# Side-chain edits in an antibody Fv against a Cytophagales ASCH domain protein

## The target surface and the starting design

The binder covers a surface made mostly of loops on an ASCH domain-containing protein from Cytophagales. The site combines an acidic loop, an adjoining hydrophobic patch, a basic N-terminal stretch and an arginine on a helix. All structures and binding outcomes here are computed, and none of the designs has been made or assayed.

Target sequence: MATNKNRVKKYIAESINLEDIYYESILSKTKTTTIRIGYVIFNDITTNLTFNSKPTIKAIIKKLDYSKTFRALDKNDAVNDGYESVDKLKNDLKKYYPDIEDDSPLTIITFLPL

Starting Fv: VH: QVQLTESGPGLVAPSQSLSITCTVSGFSLDYSRIHWVRQPPGKGLEWLVVIKWDDDEFYNSALKSRLSISKDNSKSQVFLKMNSLQTDDTAMYYCARGDSMAYWGQGTTLTVSS VL: DIELTQSPATLSVTPGDSVSLSCRASQSIGDELHWYQQKSHESPRLLIKYATELISGIPSRFSGSGSGTDFTLSINSVETEDFGMYFCQQSKSEIRTFGGGTKLEIK

Modelled complex:
Amino acid sequence: MATNKNRVKKYIAESINLEDIYYESILSKTKTTTIRIGYVIFNDITTNLTFNSKPTIKAIIKKLDYSKTFRALDKNDAVNDGYESVDKLKNDLKKYYPDIEDDSPLTIITFLPL
Amino acid sequence: QVQLTESGPGLVAPSQSLSITCTVSGFSLDYSRIHWVRQPPGKGLEWLVVIKWDDDEFYNSALKSRLSISKDNSKSQVFLKMNSLQTDDTAMYYCARGDSMAYWGQGTTLTVSS
Amino acid sequence: DIELTQSPATLSVTPGDSVSLSCRASQSIGDELHWYQQKSHESPRLLIKYATELISGIPSRFSGSGSGTDFTLSINSVETEDFGMYFCQQSKSEIRTFGGGTKLEIK
Repeated sequence: MATNKNRVKKYIAESINLEDIYYESILSKTKTTTIRIGYVIFNDITTNLTFNSKPTIKAIIKKLDYSKTFRALDKNDAVNDGYESVDKLKNDLKKYYPDIEDDSPLTIITFLPL
Repeated sequence: QVQLTESGPGLVAPSQSLSITCTVSGFSLDYSRIHWVRQPPGKGLEWLVVIKWDDDEFYNSALKSRLSISKDNSKSQVFLKMNSLQTDDTAMYYCARGDSMAYWGQGTTLTVSS
Repeated sequence: DIELTQSPATLSVTPGDSVSLSCRASQSIGDELHWYQQKSHESPRLLIKYATELISGIPSRFSGSGSGTDFTLSINSVETEDFGMYFCQQSKSEIRTFGGGTKLEIK
């Protein structure tokens, strides 16, 4: 019996690209997570947070949380991602992922700037 | 734009097998769930099967010995197979996307008759 | 499997009436209940997801309520375009089930 879990597509990330608007909140540590659709993995315990017009920030990957779907995002998830409410977080995620659904799997990446 | 389109043989003899295809566009099967649902003429909706993004499959308990589902992500297609068809398998067959089944195809009619 | 029982089977009303359609689950399903409208020769159309969440583009005269085992779809001031079949569906289990439907017809 082959397990379907072993065939789940995983996205190897070499860096984390972020919009310039998050730069200050990342430095001030009011944004400590970023959220991606699907299953994202990293080959190293460190990565680069890259921006369009801001300097790259080297960061440690503190945690990869695969336990949440889009609908299951709560206020703590929103606060950690730098949002004042779940609704605002979800609205922005819909802009990045227009085909996102309530049960879409997420990777919540917790990072620590060096 | 999310679209689903079913295609199948239309007319099949009893004891034969059904193979119908759901072709999708506007979203990725990599993180979507696709259901098959049927509706006999003049009757209600009967859920048949789901395939999830991680290839887990869940089947209608009464029909599971006769059903299989598979997908080909590169062709954006999901396949339903049903064995040992009888006249009471005559129905409209729909595919639908999402946890709440927000998107439906237009359906394809299957008639099982000698 | 989780059984969903819809009542009444048929509801005859005049346009402008307000109505409520019932869906009862055989066990608690939290808020994992969705409502669909189906007109003759059309695919089902999602109206309400997760018991109370109105789908974008659905008129505000539709609303959903309930949790656990007892759920209600309400239509304030029925319009002629609202006549047709209404189904509930649960997503608490990966093995989904639909209710038997309520026919909303003109009196």

Binder residues carry the prefix H: for the heavy chain or L: for the light chain, and target residues have no prefix. Numbering is sequential along each chain.

In the starting design, the acidic loop meets basic side chains: H:R97 forms a salt bridge with E101, L:K49 with D102 and H:R33 with D103. At the hydrophobic patch, H:Y31 rests against I37 and P105, and H:W53 against Y39 and P105. Heavy-chain aspartates face the N-terminal stretch, while L:D31 and L:Y50 engage the helical R71.

## H:Y31P

With H:Y31P, the design ranks far lower than the start. The CDR-H1 tyrosine covers I37 and P105, whereas the proline variant cannot be placed reliably on the target. Proline removes the aromatic ring and constrains the loop backbone, and either effect could account for the loss.

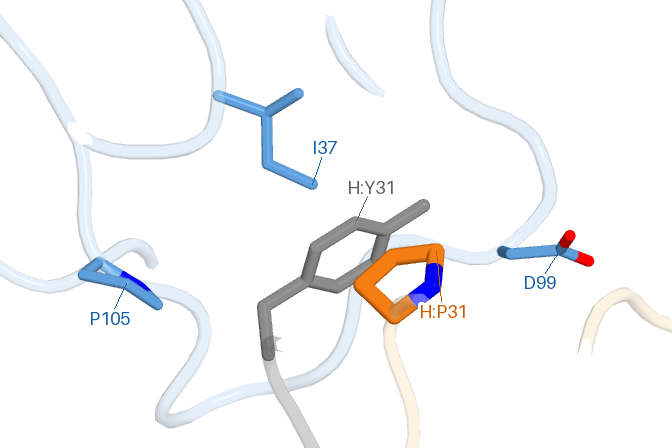
Close-up of H:Y31P, with the old side chain in gray, the new one in orange and target residues I37, D99 and P105 in blue. These views use one predicted model apiece and draw its polar contacts as dashes; the description keeps to bonds found in a majority of the models.

## H:D55N

The H:D55N variant ranks about level with the start and is not kept. In CDR-H2, the aspartate's contact with N4 gives way to a hydrogen bond from asparagine to the N6 backbone, while neighbouring H:D56 loses its salt bridge to K5. The gain and losses may roughly cancel.

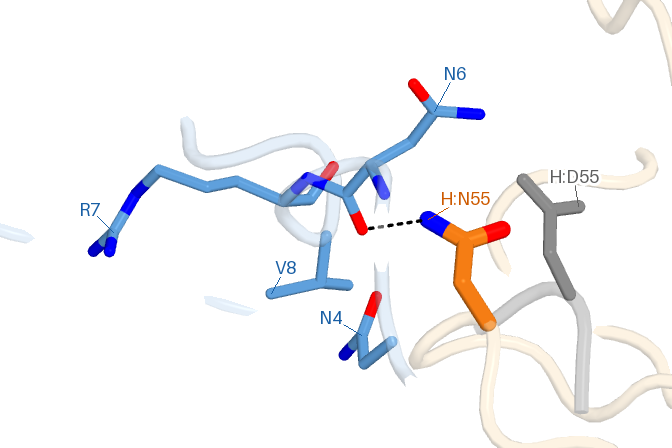
H:D55N is shown with target residues N4, N6, R7 and V8.

## H:D55L + L:Y50Q

Combining H:D55L and L:Y50Q is expected to give a weaker binder than the start. The edits replace an aspartate that touches N4 and a CDR-L2 ring that lies against R71 and D102. No dependable binding arrangement emerges, and the cost cannot be divided between the two changes.

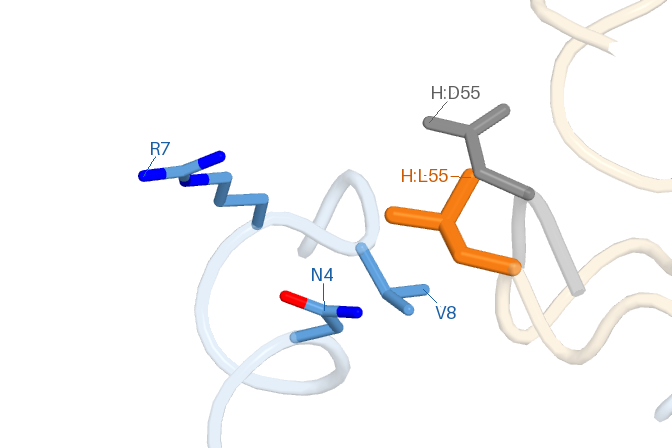
The H:D55L edit appears beside target residues N4, R7 and V8.

## H:Y31R + H:D55N

H:Y31R + H:D55N ranks worse than the start. Its position on the target is too uncertain to assign new contacts. Because H:D55N alone is neutral in this background, the arginine is the likelier cause, plausibly because a flexible, charged side chain is a poor substitute for a ring over nonpolar I37 and P105.

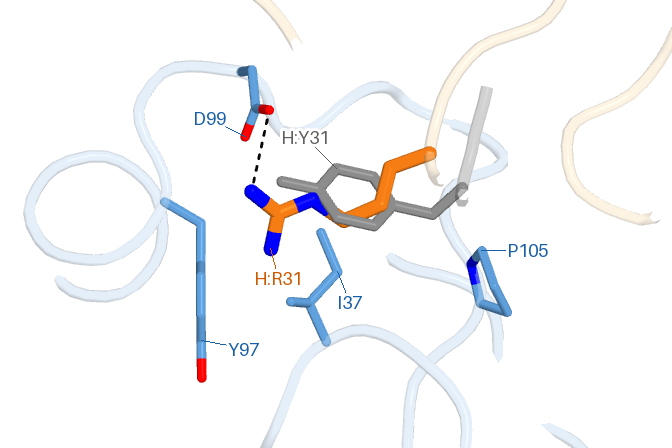
H:Y31R is drawn among target residues I37, Y97, D99 and P105.

## L:D31M

L:D31M leaves the ranking essentially unchanged, and the start remains the best design so far. The CDR-L1 salt bridge to R71 disappears, and methionine finds no lasting partner. Elsewhere, H:D55 gains contact with R7, H:W53 loses its hold on Y39, and H:R33 fits less closely against D103. The salt bridge appears dispensable here, although the contacts do not explain why these losses cost so little.

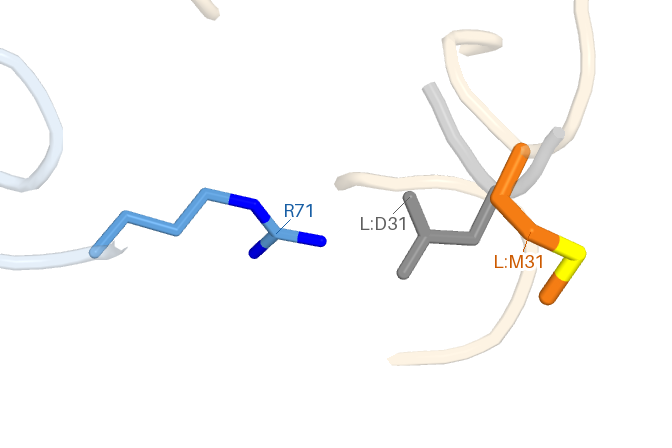
L:D31M is shown with target residue R71.

## H:R33Y + L:E32Q

The variant carrying H:R33Y and L:E32Q is expected to be a much weaker binder than the start. Originally H:R33 pairs with D103 and L:E32 only grazes R71; after the edits, the complex has no well-defined geometry. Losing a positive charge at the acidic loop is a plausible cause, but neither edit is examined alone.

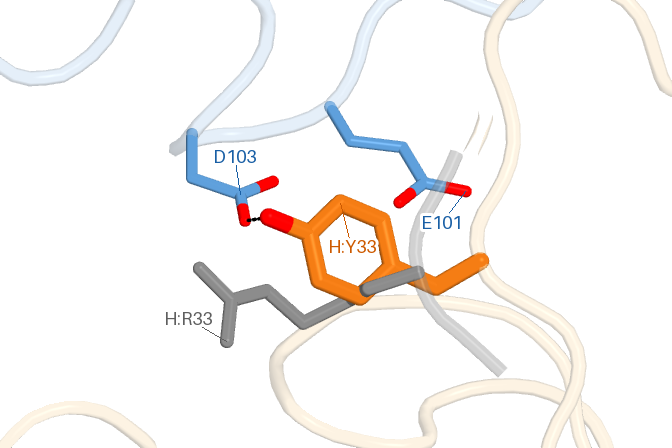
H:R33Y appears with target residues E101 and D103.

## L:Y50I

On its own, L:Y50I ranks far worse than the start. Tyrosine lies against both R71 and D102, and with isoleucine the Fv has no reliable placement. A flat ring with a polar tip probably suits these charged neighbours better than a shorter, branched hydrocarbon does.

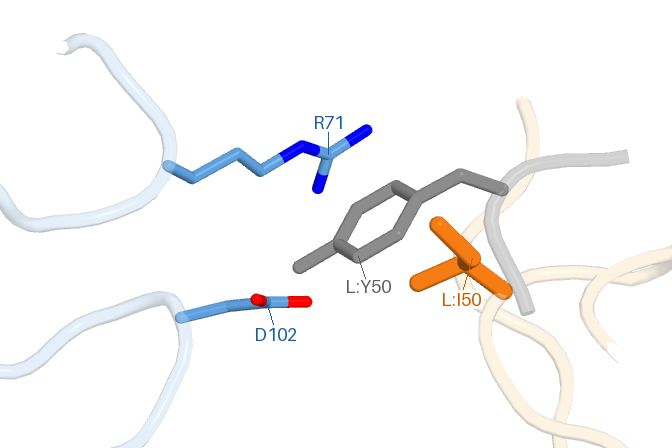
L:Y50I is drawn with target residues R71 and D102.

## H:R33K

H:R33K ranks higher than the start and becomes the best design so far. Lysine preserves both the salt bridge and the close contact between this CDR-H1 position and D103, and a new salt bridge forms between L:E53 and R71. The slimmer cation may let the Fv settle more favourably while still matching the loop's charge.

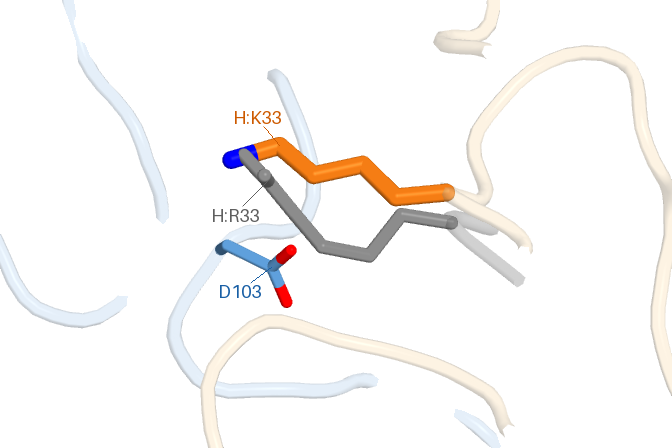
H:R33K is shown with target residue D103.

## H:D30N

Adding H:D30N yields a variant that ranks lower than the H:R33K design. The CDR-H1 aspartate sits against K9 and hydrogen-bonds to Y11, whereas asparagine keeps only a glancing contact with K9. Since the two side chains are similar in size, the negative charge probably helps hold this position near the lysine and the tyrosine hydroxyl.

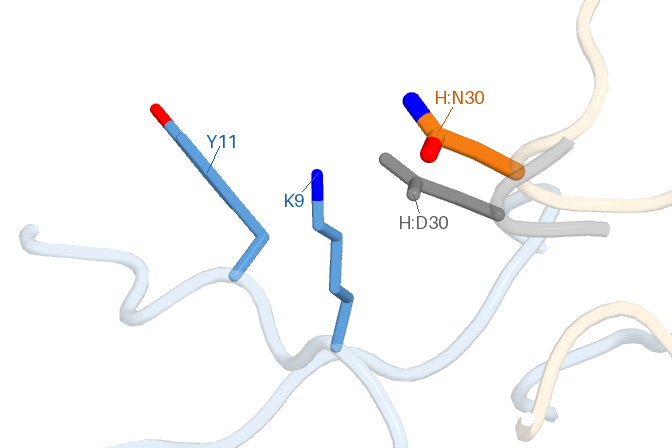
H:D30N appears beside target residues K9 and Y11.

## H:D55G

The H:D55G variant is expected to be a weaker binder than the best design so far. Aspartate only brushes R7 in this background, and glycine is just as marginal against N4 and K5, so local contacts explain little. A hydrogen bond that H:Y31 now makes to target D99 is also lost, perhaps because a more flexible CDR-H2 shifts the wider fit.

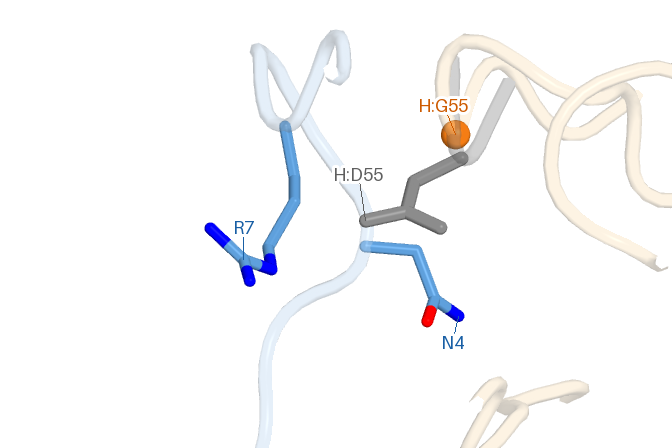
H:D55G is drawn with target residues N4 and R7.

## H:E57T + H:A102S

Together, H:E57T and H:A102S rank better than the H:R33K design, and both are carried forward. Neither glutamate nor threonine at H:57 in CDR-H2 makes a persistent target contact. In CDR-H3, serine adds a hydrogen bond to E101 where alanine had no partner, and elsewhere H:D30 settles against Y11. The new hydroxyl is an appealing explanation, but the gain can be assigned only to the pair.

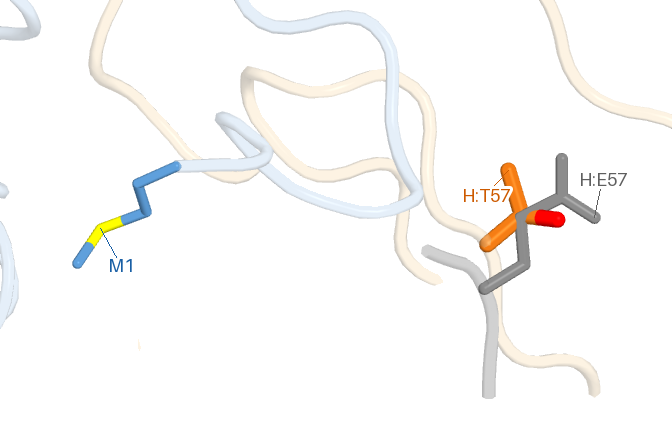
The H:E57T edit is shown with target residue M1.

## H:D55N in the updated background

Applied to the design carrying H:R33K + H:E57T + H:A102S, H:D55N ranks lower. Here H:D55 forms a salt bridge with R7, which neutral asparagine scarcely reaches. The same edit makes little difference in the starting design, where that bridge is absent, suggesting that the value of a charge depends on whether the current fit gives it a partner.

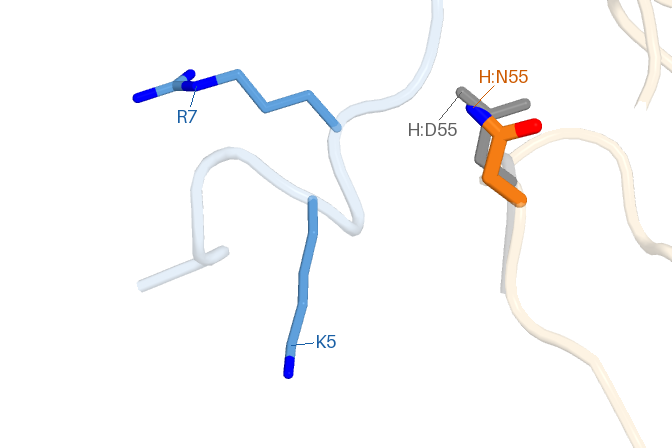
H:D55N appears with target residues K5 and R7.

## H:D56K + L:D31P

H:D56K + L:D31P ranks far below the best design so far. Position H:56 has no stable contact before or after, while proline at L:31 removes the salt bridge to R71. L:E53 also moves away from the like-charged D102, without rescuing the variant. Methionine at L:31 was tolerated earlier, so the missing bridge may not be the whole explanation. Proline could distort CDR-L1, or lysine could be unfavourable near the basic N-terminal stretch.

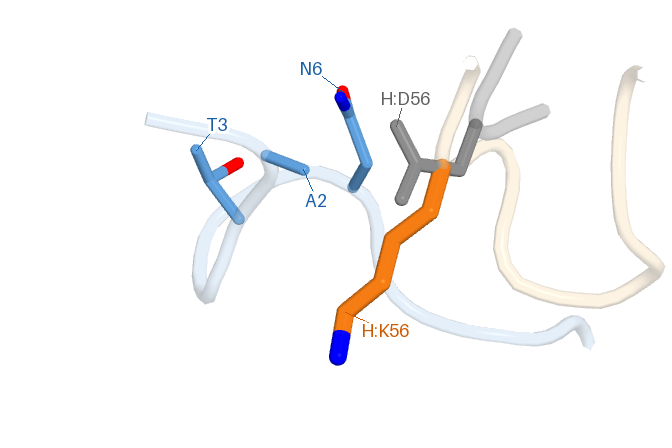
H:D56K is drawn with target residues A2, T3 and N6.

## H:W53R

A much weaker binder is expected from H:W53R. The CDR-H2 tryptophan lies across Y39 and P105 and hydrogen-bonds to Y39, while the arginine variant lacks a trustworthy bound structure. Arginine can donate hydrogen bonds, but it probably cannot replace the broad indole surface on this hydrophobic patch.

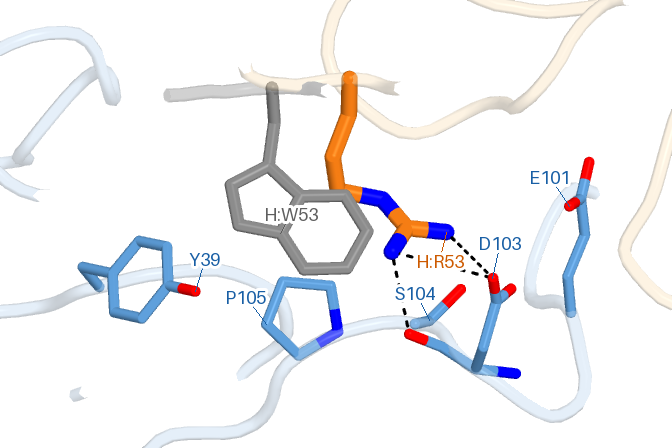
H:W53R is shown among target residues Y39, E101, D103, S104 and P105.

## H:Y103R

H:Y103R is expected to give a stronger binder and joins the best design so far. Neither tyrosine nor arginine at this CDR-H3 position touches the target consistently, so direct contacts do not explain the gain. Longer-range attraction to the acidic loop is one possibility.

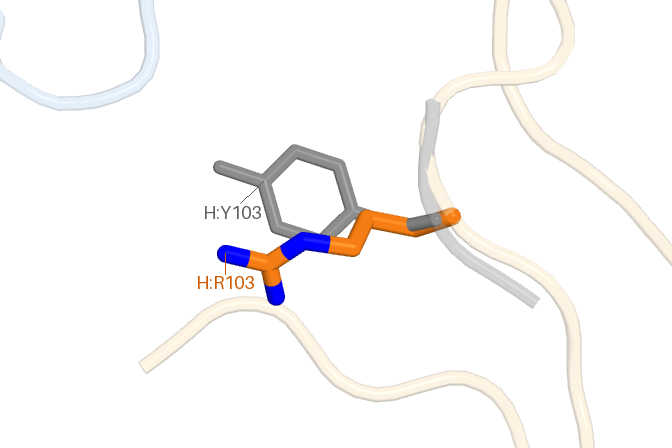
H:Y103R is shown with no target residue near enough to be drawn.

## H:D99K

With H:D99K, the variant ranks far worse than the design that now includes H:Y103R. The CDR-H3 aspartate rests against target D103 and makes a backbone hydrogen bond to it, despite their like charges. Lysine stays in contact but loses that bond and forms no salt bridge, and H:Y31 loses its contacts with target D99. L:E53 also parts from D102. The local fit appears to matter more than relief of the apparent repulsion.

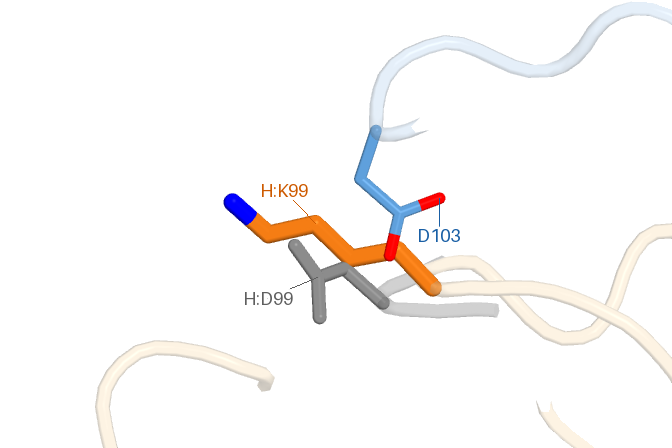
H:D99K appears beside target residue D103.

## L:D31Y + L:Y50D

The pair L:D31Y + L:Y50D ranks much lower than the best design so far. It removes both an aspartate paired with R71 and the ring lying against R71 and D102, and no convincing bound arrangement remains. An aspartate near D102 may add repulsion. The result agrees with the other replacements of L:Y50, although it does not isolate that edit.

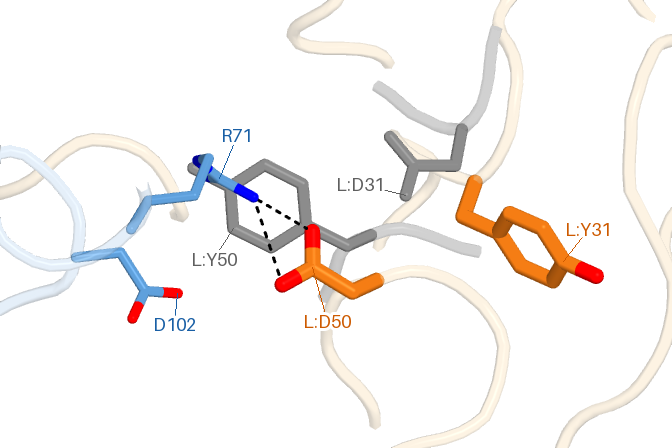
L:Y50D and L:D31Y are drawn with target residues R71 and D102.

## H:D99Y

The H:D99Y variant is expected to be a far weaker binder than the best design so far. Tyrosine still touches D103, but the backbone hydrogen bond moves from D103 to E101. H:Y31 again disengages from target D99, and H:W53 loses its hydrogen bond to Y39. As with lysine, a larger side chain seems to disturb contacts beyond its own position.

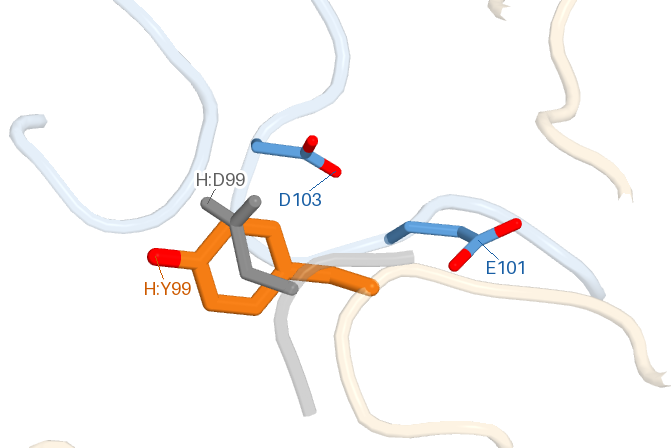
H:D99Y is shown with target residues E101 and D103.

## The final design

The best design overall carries H:R33K + H:E57T + H:A102S + H:Y103R. It ranks far higher than the start, and its interface is predicted with confidence.

Final Fv: VH: QVQLTESGPGLVAPSQSLSITCTVSGFSLDYSKIHWVRQPPGKGLEWLVVIKWDDDTFYNSALKSRLSISKDNSKSQVFLKMNSLQTDDTAMYYCARGDSMSRWGQGTTLTVSS VL: DIELTQSPATLSVTPGDSVSLSCRASQSIGDELHWYQQKSHESPRLLIKYATELISGIPSRFSGSGSGTDFTLSINSVETEDFGMYFCQQSKSEIRTFGGGTKLEIK

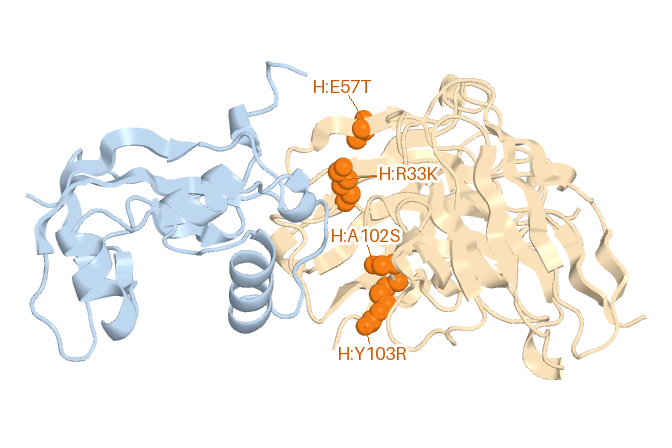
The whole final complex is shown with the target in pale blue, the binder in pale orange and the side chains that differ from the start as orange spheres.

## What this target wants from a binder

The predictions favor cations and hydrogen-bond donors along the acidic loop: H:K33 at D103, L:K49 at D102, and H:R97 and H:S102 at E101. Lysine is preferred to arginine at H:33, and arginine at H:103 helps without direct contact. H:S102 is supported only together with H:T57, and the roles of H:R97 and L:K49 rest on modelled contacts alone.

They also favor aromatic rings at H:Y31 and H:W53 over the patch formed by I37, Y39 and P105, and at L:Y50 against R71 and D102. Aspartates at H:30 and H:55 suit the basic stretch around K9 and R7. Acidic L:D31 and L:E53 flank R71, although L:31 tolerates methionine in the starting design.

The changes to avoid are replacing those rings with nonaromatic side chains, neutralizing H:D30 or an H:D55 that pairs with R7, and probably placing proline in the contacting loops. At H:99, the predictions favor keeping the compact aspartate over lysine or tyrosine, even though it sits beside a negative charge on the target.